# Side-chain swaps in a nanobody against a DUF4326 domain-containing protein

Target, a DUF4326 domain-containing protein from Frankiaceae: MNPADLEVLTRIDHGETVVVRLPPLYQPYGPFLRHLKDIGRLVRIDRQTLWGNPFPLRRGATDTERAAMIARYRAWLAGDGPDERTAGTRTFSRSAVLARLPELRGKALACHCTPLACHGDVLAALTRQATL

Starting nanobody (VHH), numbered sequentially: QVKLEESGGGLVQAGGSLRLSCAASERSSRFAAVAWFRQAPGAEREFVAVIILRDGRTYYADSVKGRFTISRDNAKVTVYLQMNNLKREDTAVYFCAVQAVLLNIESEKVYVYWGQGTQVTVSS

In silico complex, binder last:
Amino acid sequence: MNPADLEVLTRIDHGETVVVRLPPLYQPYGPFLRHLKDIGRLVRIDRQTLWGNPFPLRRGATDTERAAMIARYRAWLAGDGPDERTAGTRTFSRSAVLARLPELRGKALACHCTPLACHGDVLAALTRQATL
Amino acid sequence: QVKLEESGGGLVQAGGSLRLSCAASERSSRFAAVAWFRQAPGAEREFVAVIILRDGRTYYADSVKGRFTISRDNAKVTVYLQMNNLKREDTAVYFCAVQAVLLNIESEKVYVYWGQGTQVTVSS
Repeated sequence: MNPADLEVLTRIDHGETVVVRLPPLYQPYGPFLRHLKDIGRLVRIDRQTLWGNPFPLRRGATDTERAAMIARYRAWLAGDGPDERTAGTRTFSRSAVLARLPELRGKALACHCTPLACHGDVLAALTRQATL
Repeated sequence: QVKLEESGGGLVQAGGSLRLSCAASERSSRFAAVAWFRQAPGAEREFVAVIILRDGRTYYADSVKGRFTISRDNAKVTVYLQMNNLKREDTAVYFCAVQAVLLNIESEKVYVYWGQGTQVTVSS
């Protein structure tokens, strides 16, 4: 296990929620992501799951556009606008996300965006505020 | 699925008192805050009071501050709203609600579990 993977595992073992990168589409998970999945610590947060980002970001978006999208996502989870938002054919629910957000505590949140900022950073930050 | 059950509503004369209770169908370490909201006829639902379960801190809408007290039992299963010096303006359906993570404590949109409501009617 390389030092970077060990750091992620250590943070997760201490109850921290960490964003990790998915491999490119149609490529298998590497050994580390497979391990996280096998022990129940890997959660996908793409649009195939309820954790997906309902705010589209165009290919080639600027840093400013990305920051604005993340701010919209944060505001939406904090109560701005309708509970449900549709992106493509999938509907995403604020209330569903917030009710289940404690489940993300101590998990690796897998998305394609890392190391670029993404909605996963918002989810991870909110898990630090959840209480037992 | 978590269910919340309110009780203690009823008819009371102005200046009187009522105590509302909110019981959860199950214990959950995933509750961050429990709040009361109310809705008068023809009005939007409004925040009344909240208790933060980790540390017991409480917050109140200005309209009820000094008259209402939110509290919890030691088991943190039941939350109470003691309503004193009731006024006609307090007439409403009162709802108990839960936040799973701590966000905007006054916004109904971030509360994910809700009771059915209990009627409080204050007569002159």

All structures and outcomes reported here were computed, and none has been tested experimentally.

## Step 1: R30I and K109W

For the R30I/K109W variant, predicted affinity declined sharply. The binder's Arg30, in CDR1, had grazed the target's Pro102 and Glu103, while Lys109, in CDR3, had rested against target Gly79. The variant could not be placed reliably on the target. Both swaps replaced a flexible, positively charged side chain with a hydrophobic one, and either may have been responsible. The starting design remained the incumbent.

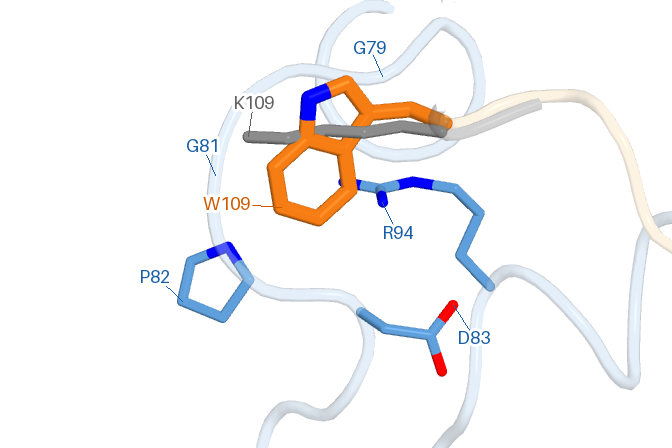
K109W laid onto the earlier pose near target Gly79, Gly81 and Arg94, with the old side chain gray, the new one orange and target residues blue. Throughout, dashed lines are the polar contacts of just the one model drawn; only those that persist from model to model count as bonds in the text.

## Step 2: S107N

With S107N, modelled binding got better. The binder's Ser107, in CDR3, had made no lasting contact, whereas asparagine hydrogen-bonded to the backbone of Ala78 in a target helix. The longer side chain probably reached a group that serine could not, outweighing the lost contact between binder Val101 and target Ala130. The swap was carried forward.

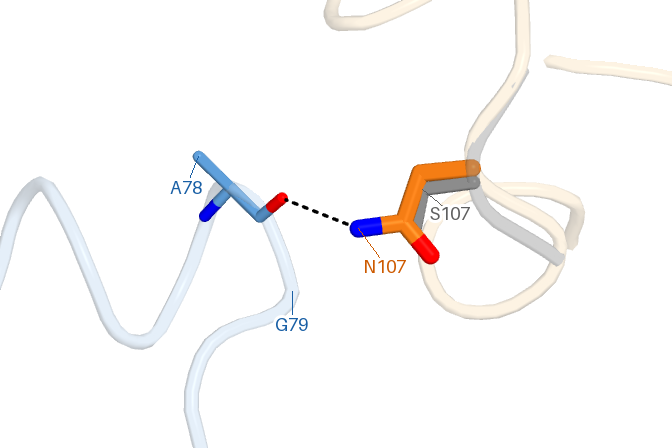
S107N with target Ala78 and Gly79.

## Step 3: V110H

V110H was predicted to impair binding severely. The binder's Val110, in CDR3, had packed against Ala78 and Leu98, nonpolar residues from separate target helices. Histidine left the complex without a dependable pose, perhaps because its ring was too large for the space between them. The incumbent stood.

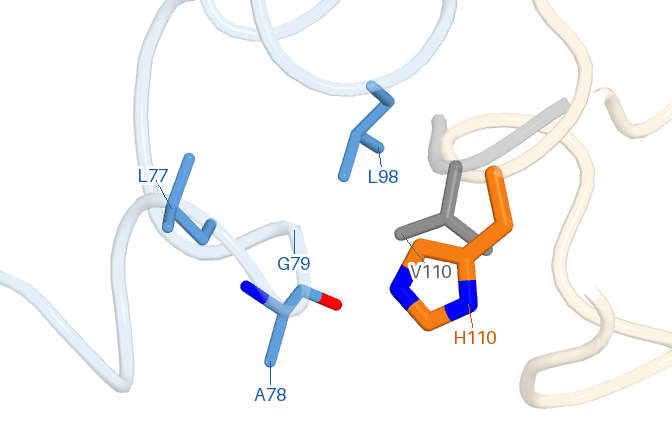
V110H with target Leu77, Ala78, Gly79 and Leu98.

## Step 4: R54H and N107L

Carrying R54H and N107L, the binder was expected to bind far worse than the incumbent. Its Arg54, in CDR2, had lain against Thr131 in the target's tail, and its Asn107 had bonded to the backbone of target Ala78. No convincing pose emerged. Leucine's side chain cannot form that hydrogen bond, a plausible cause, although the CDR2 swap may have contributed. Both were dropped.

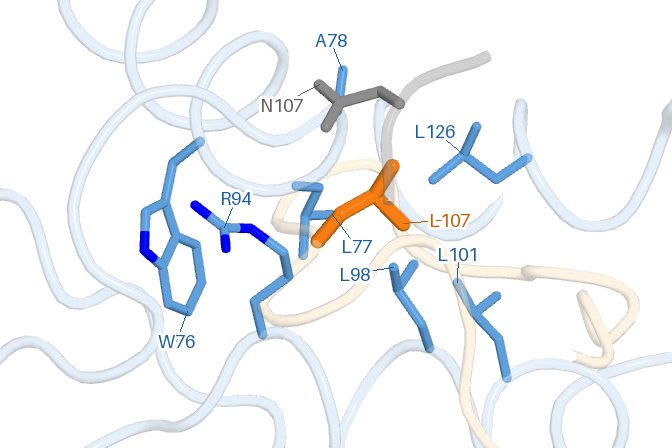
N107L laid onto the earlier pose near target Leu77, Ala78, Arg94 and Leu98.

## Step 5: A100N and L102N

With A100N and L102N applied in CDR3, predicted binding was enhanced. The binder's Ala100 had packed against target Pro102. Asparagine kept that contact and added hydrogen bonds to the backbone of target Leu98 and Ala99. Binder position 102 only brushed target Gln129, before and after.

Neighbouring contacts also shifted. Binder Val101 reached target Leu126, and binder Leu103 moved from target Leu98 to Leu77. The hydrogen bond to the target's Ala78 backbone passed from binder Asn107 to Asn104, and binder Arg30 lost a salt bridge with target Glu103. The new bonds from Asn100 offered a likely explanation, but neither swap was tested alone. The pair became part of the incumbent.

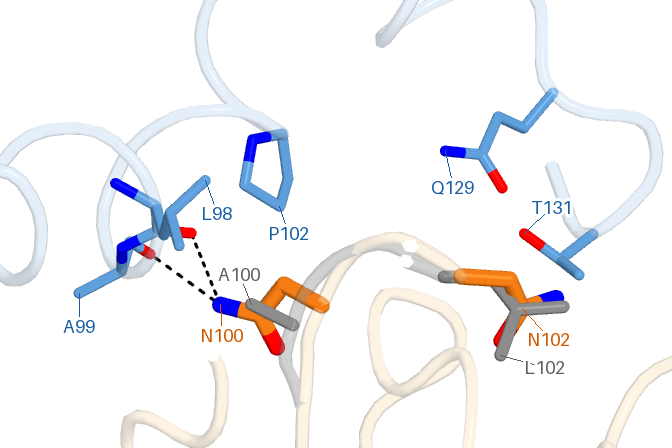
A100N and L102N with target Leu98, Ala99, Pro102 and Gln129.

## Step 6: K109L and Y113E

For the K109L/Y113E variant, computed affinity fell steeply. Leucine at binder position 109 packed against target Gly79 as lysine had. At the end of CDR3, the binder's Tyr113 had skimmed target Ala99, while glutamate made no steady contact. Such small contact changes did not explain the size of the loss. The shift towards negative charge or altered support for the loop may have mattered, and neither swap was kept.

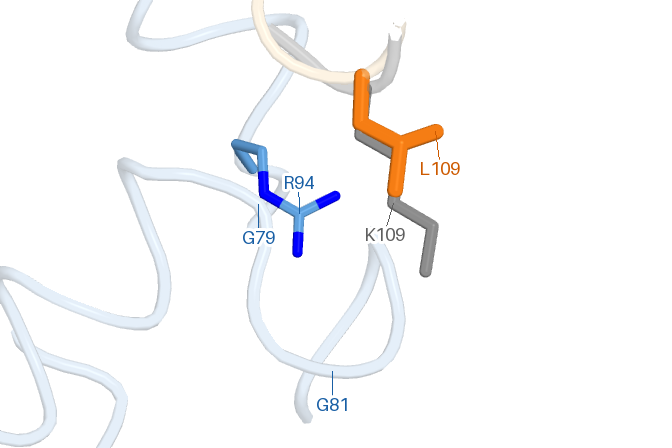
K109L with target Gly79, Gly81 and Arg94.

## Step 7: N107D and Y113L

With N107D and Y113L, modelled binding got worse. Binder residue 107 lightly touched target Ala78 and Gly79 in both forms, while Leu113 lost tyrosine's faint contact with target Ala99. Binder Leu103 slid from target Leu77 to Leu98, and binder Lys109 gained a hydrogen bond to the backbone of target Gly79. Aspartate may have been unwelcome near backbone carbonyls, but its effect could not be separated from the loss of tyrosine. The incumbent was unchanged.

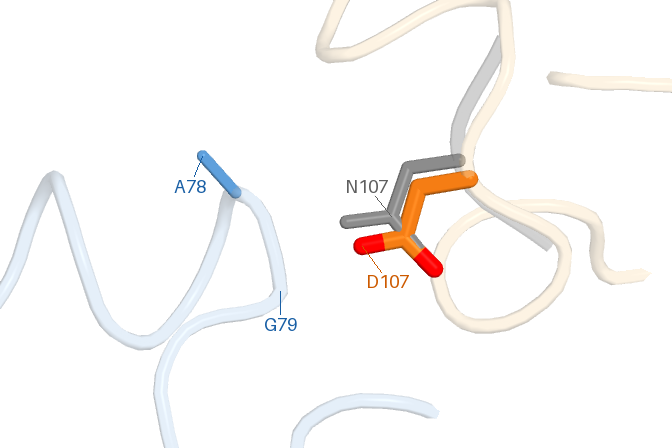
N107D with target Ala78 and Gly79.

## Step 8: L103T and V110E

Together, L103T and V110E were predicted to weaken binding greatly. The binder's Leu103, in CDR3, had packed against target Leu77, Ala78 and Leu126, and its Val110 against target Ala78 and Leu98. The variant had no trustworthy pose. Threonine offered this hydrophobic patch less surface, and glutamate brought a charge that would be costly to bury, so either could have done the damage. Both were discarded.

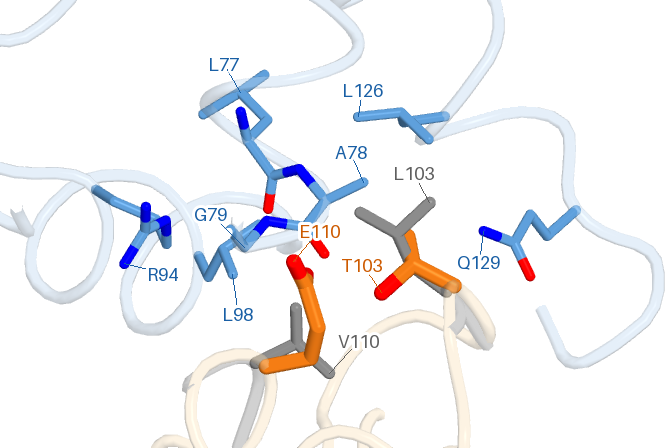
L103T and V110E laid onto the earlier pose near target Leu77, Ala78, Leu98 and Leu126.

## Step 9: N100D

Carrying N100D, the binder was expected to bind much less well than the incumbent. Its Asn100 had hydrogen-bonded to the backbone of target Leu98 and Ala99 and packed against target Pro102. With aspartate, the pose became uncertain. The side chains are nearly identical in shape, but aspartate is negatively charged and lacks the amide hydrogen-bond donor. This suggested that the site presented carbonyl oxygens, which suit a donor and repel a carboxylate. Asparagine stayed.

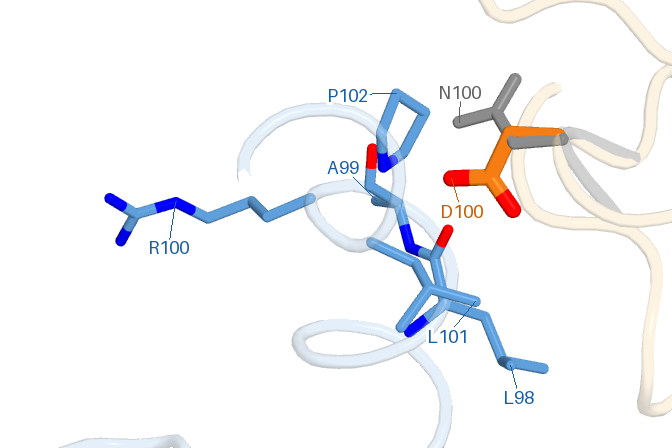
N100D laid onto the earlier pose near target Leu98, Ala99 and Pro102.

## Step 10: V110I

With V110I applied, predicted binding was reduced. Isoleucine packed against the same target residues as valine, Ala78 and Leu98, so the contacts alone gave no explanation. Taken with the histidine result, the cost of an extra carbon suggested a tight size limit at this binder position. The incumbent kept valine.

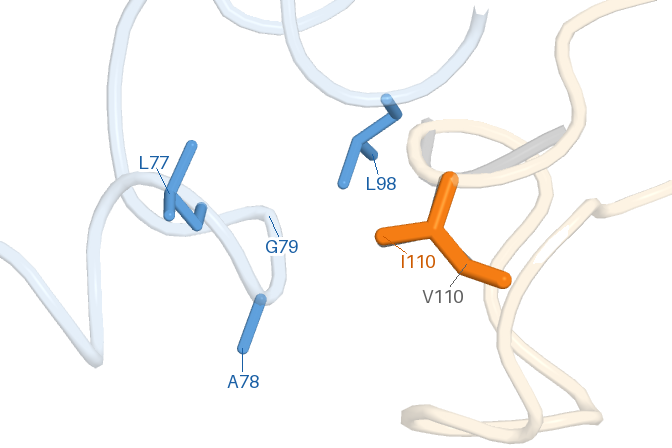
V110I with target Leu77, Ala78, Gly79 and Leu98.

## Step 11: L103M

For the L103M variant, computed affinity held roughly steady. Methionine at binder position 103 retained leucine's contacts with target Leu77 and Ala78 and exchanged target Leu126 for Leu98. The patch seemed to accept another hydrophobic side chain of similar volume, with no net benefit. The swap was not adopted.

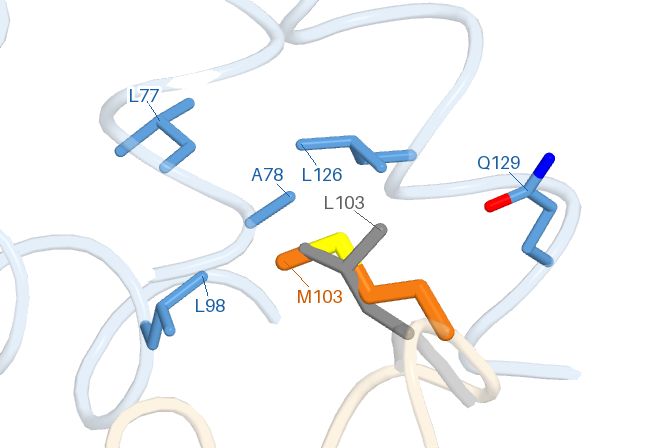
L103M with target Leu77, Ala78, Leu98 and Leu126.

## Step 12: I52Q and R54L

When I52Q and R54L were made in CDR2, modelled binding got worse. Binder position 52 had no stable target contact with either residue. Binder Arg54 had grazed target Thr131 and Leu132, and leucine packed against Leu132. Closer contact with the tail was therefore not enough, and the contacts left the decline unexplained. Losing Ile52 may have disturbed the nanobody's own packing. Neither swap was retained.

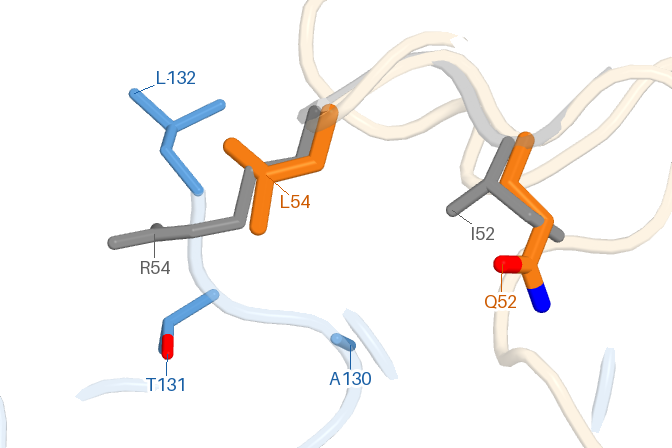
I52Q and R54L with target Ala130, Thr131 and Leu132.

## Step 13: K109Y

K109Y was predicted to impair binding. The binder's Lys109 had packed against Gly79 in a target loop, whereas tyrosine only glanced off Gly79 and target Arg94. Every variant that replaced this lysine with a bulky, uncharged residue had now fared worse, suggesting that its flexibility or charge suited the edge of the site. Only this step isolated the position, and lysine was kept.

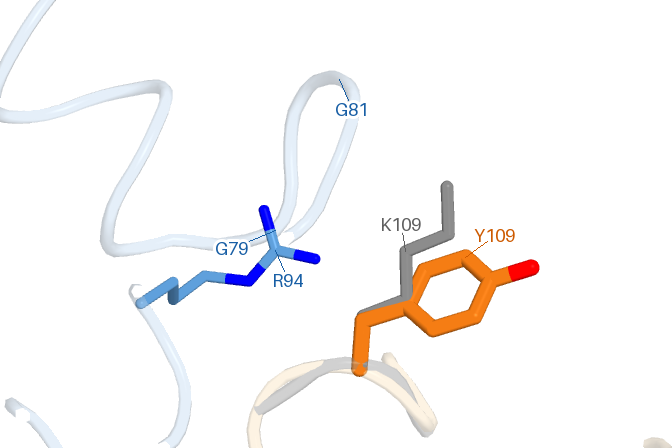
K109Y with target Gly79, Gly81 and Arg94.

## Step 14: L103I

Carrying L103I, the binder was expected to bind better than the incumbent. Isoleucine contacted target Leu77, Ala78 and Leu126, just as leucine had. Binder Val112 gained contact with target Ser95, while binder Val101 lost target Leu126. Isoleucine has leucine's volume but branches nearer the backbone, which may have improved the fit or steadied CDR3 without sacrificing hydrophobic surface. The variant became the incumbent.

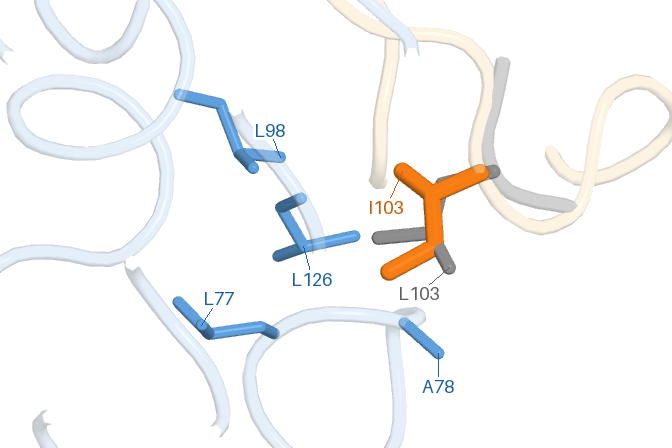
L103I with target Leu77, Ala78, Leu98 and Leu126.

## Step 15: R54K and V110L

With R54K and V110L applied, predicted binding was greatly reduced. Binder Lys54 packed against target Thr131 and Leu132, where arginine had merely brushed Thr131. Binder Leu110 kept valine's partners, target Ala78 and Leu98, but the binder's Ile103, Asn104 and Lys109 lost their packing against target Leu77, Ala78 and Gly79, respectively. Lys109 also approached the like-charged target Arg94.

New contacts from binder Asn100 and Val101 to target Leu98 did not compensate. The larger residue at 110 may have levered the loop away, although R54K could not be excluded as a cause. The incumbent stood.

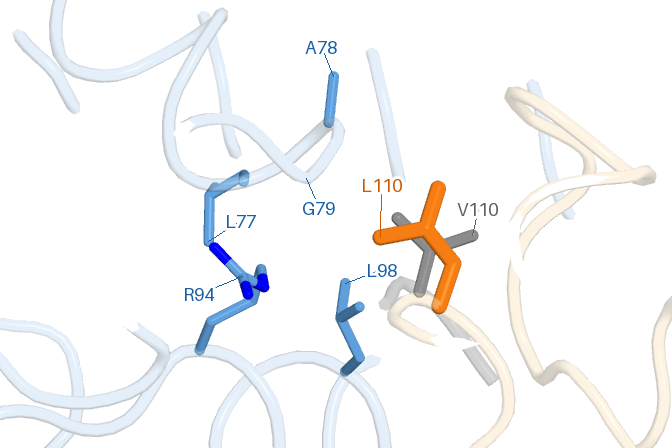
V110L with target Leu77, Ala78, Gly79, Arg94 and Leu98.

## Step 16: F31T

For the F31T variant, computed affinity was about the same. Neither phenylalanine nor threonine at this CDR1 position made steady contact with the target, and binder Val101 simply traded target Ala130 for Leu126. The aromatic ring seemed to contribute little to the interface. With no gain, the swap was not carried forward.

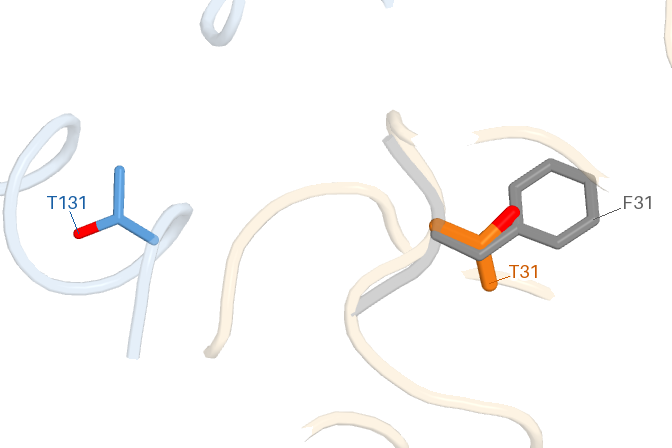
F31T with target Thr131.

## Step 17: F31L and N104V

With F31L and N104V, modelled binding got far worse. The binder's Phe31 had no regular target partner, but its Asn104, in CDR3, had both packed against target Ala78 and hydrogen-bonded to its backbone. The variant yielded no reliable pose. Since position 31 had tolerated threonine, losing the Asn104 amide was the likelier cause, though this was not isolated. Both swaps were dropped.

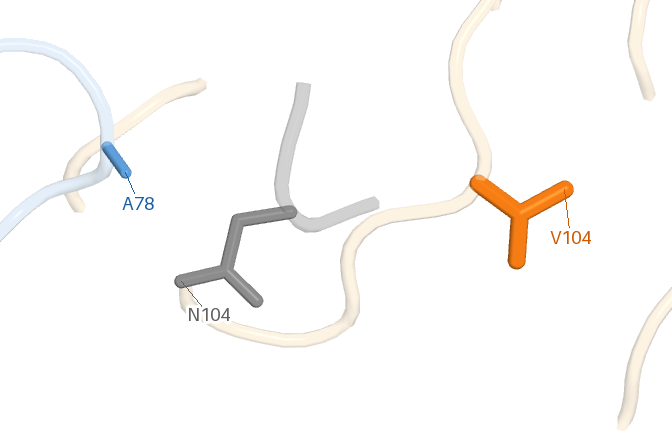
N104V laid onto the earlier pose near target Ala78.

## Step 18: N102L and V110T

N102L and V110T together were predicted to improve binding. Restoring leucine at binder position 102 added a slight contact with target Leu126 to the existing one with Gln129. Binder Thr110 packed against target Ala78 and Leu98 as valine had. Binder Asn107 regained its hydrogen bond to the target's Ala78 backbone, while binder Val101 lost target Ala130. Threonine matches valine's compact, branched shape and so presumably respected the size limit, but neither swap could be credited alone. Both were kept.

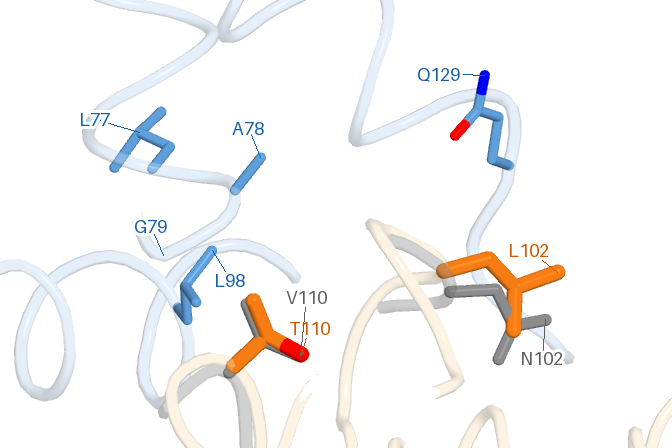
N102L and V110T with target Leu77, Ala78, Leu98 and Gln129.

## The final design

The best design overall was the incumbent after step 18: QVKLEESGGGLVQAGGSLRLSCAASERSSRFAAVAWFRQAPGAEREFVAVIILRDGRTYYADSVKGRFTISRDNAKVTVYLQMNNLKREDTAVYFCAVQNVLINIENEKTYVYWGQGTQVTVSS

It differed from the start by A100N, L103I, S107N and V110T, all in CDR3. Its interface was modelled with confidence, and its predicted binding was far better than that of the starting design.

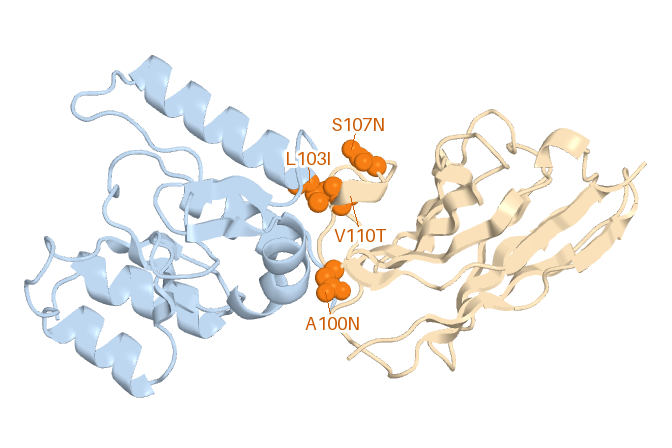
The whole final complex, with the target pale blue, the binder pale orange and side chains that differ from the start as orange spheres.

## What the target favored

The predictions favored a CDR3 that covered a hydrophobic patch and hydrogen-bonded to the backbone around it. Binder position 103 suited a sizeable hydrophobic residue, best of all isoleucine, against target Leu77, Ala78, Leu98 and Leu126. Position 110 suited a compact, branched residue, threonine or valine, against target Ala78 and Leu98. Asparagines supplied the hydrogen bonds, from binder position 100 to target Ala99 and from 104 and 107 to target Ala78.

Around this core, the binder's Val101 packed against target Leu101 and Pro102, and its Val112 against target Ser95, Leu98 and Ala99, though neither was varied. Binder Lys109 rested on target Gly79, and binder Arg30 formed a salt bridge with target Glu103.

The predictions argued most directly against aspartate at binder position 100, side chains larger than valine at 110, and tyrosine at 109. Paired swaps also cautioned, less certainly, against replacing Asn104, Asn107 or Tyr113, placing threonine at 103, or seeking extra CDR2 contact with the target's tail.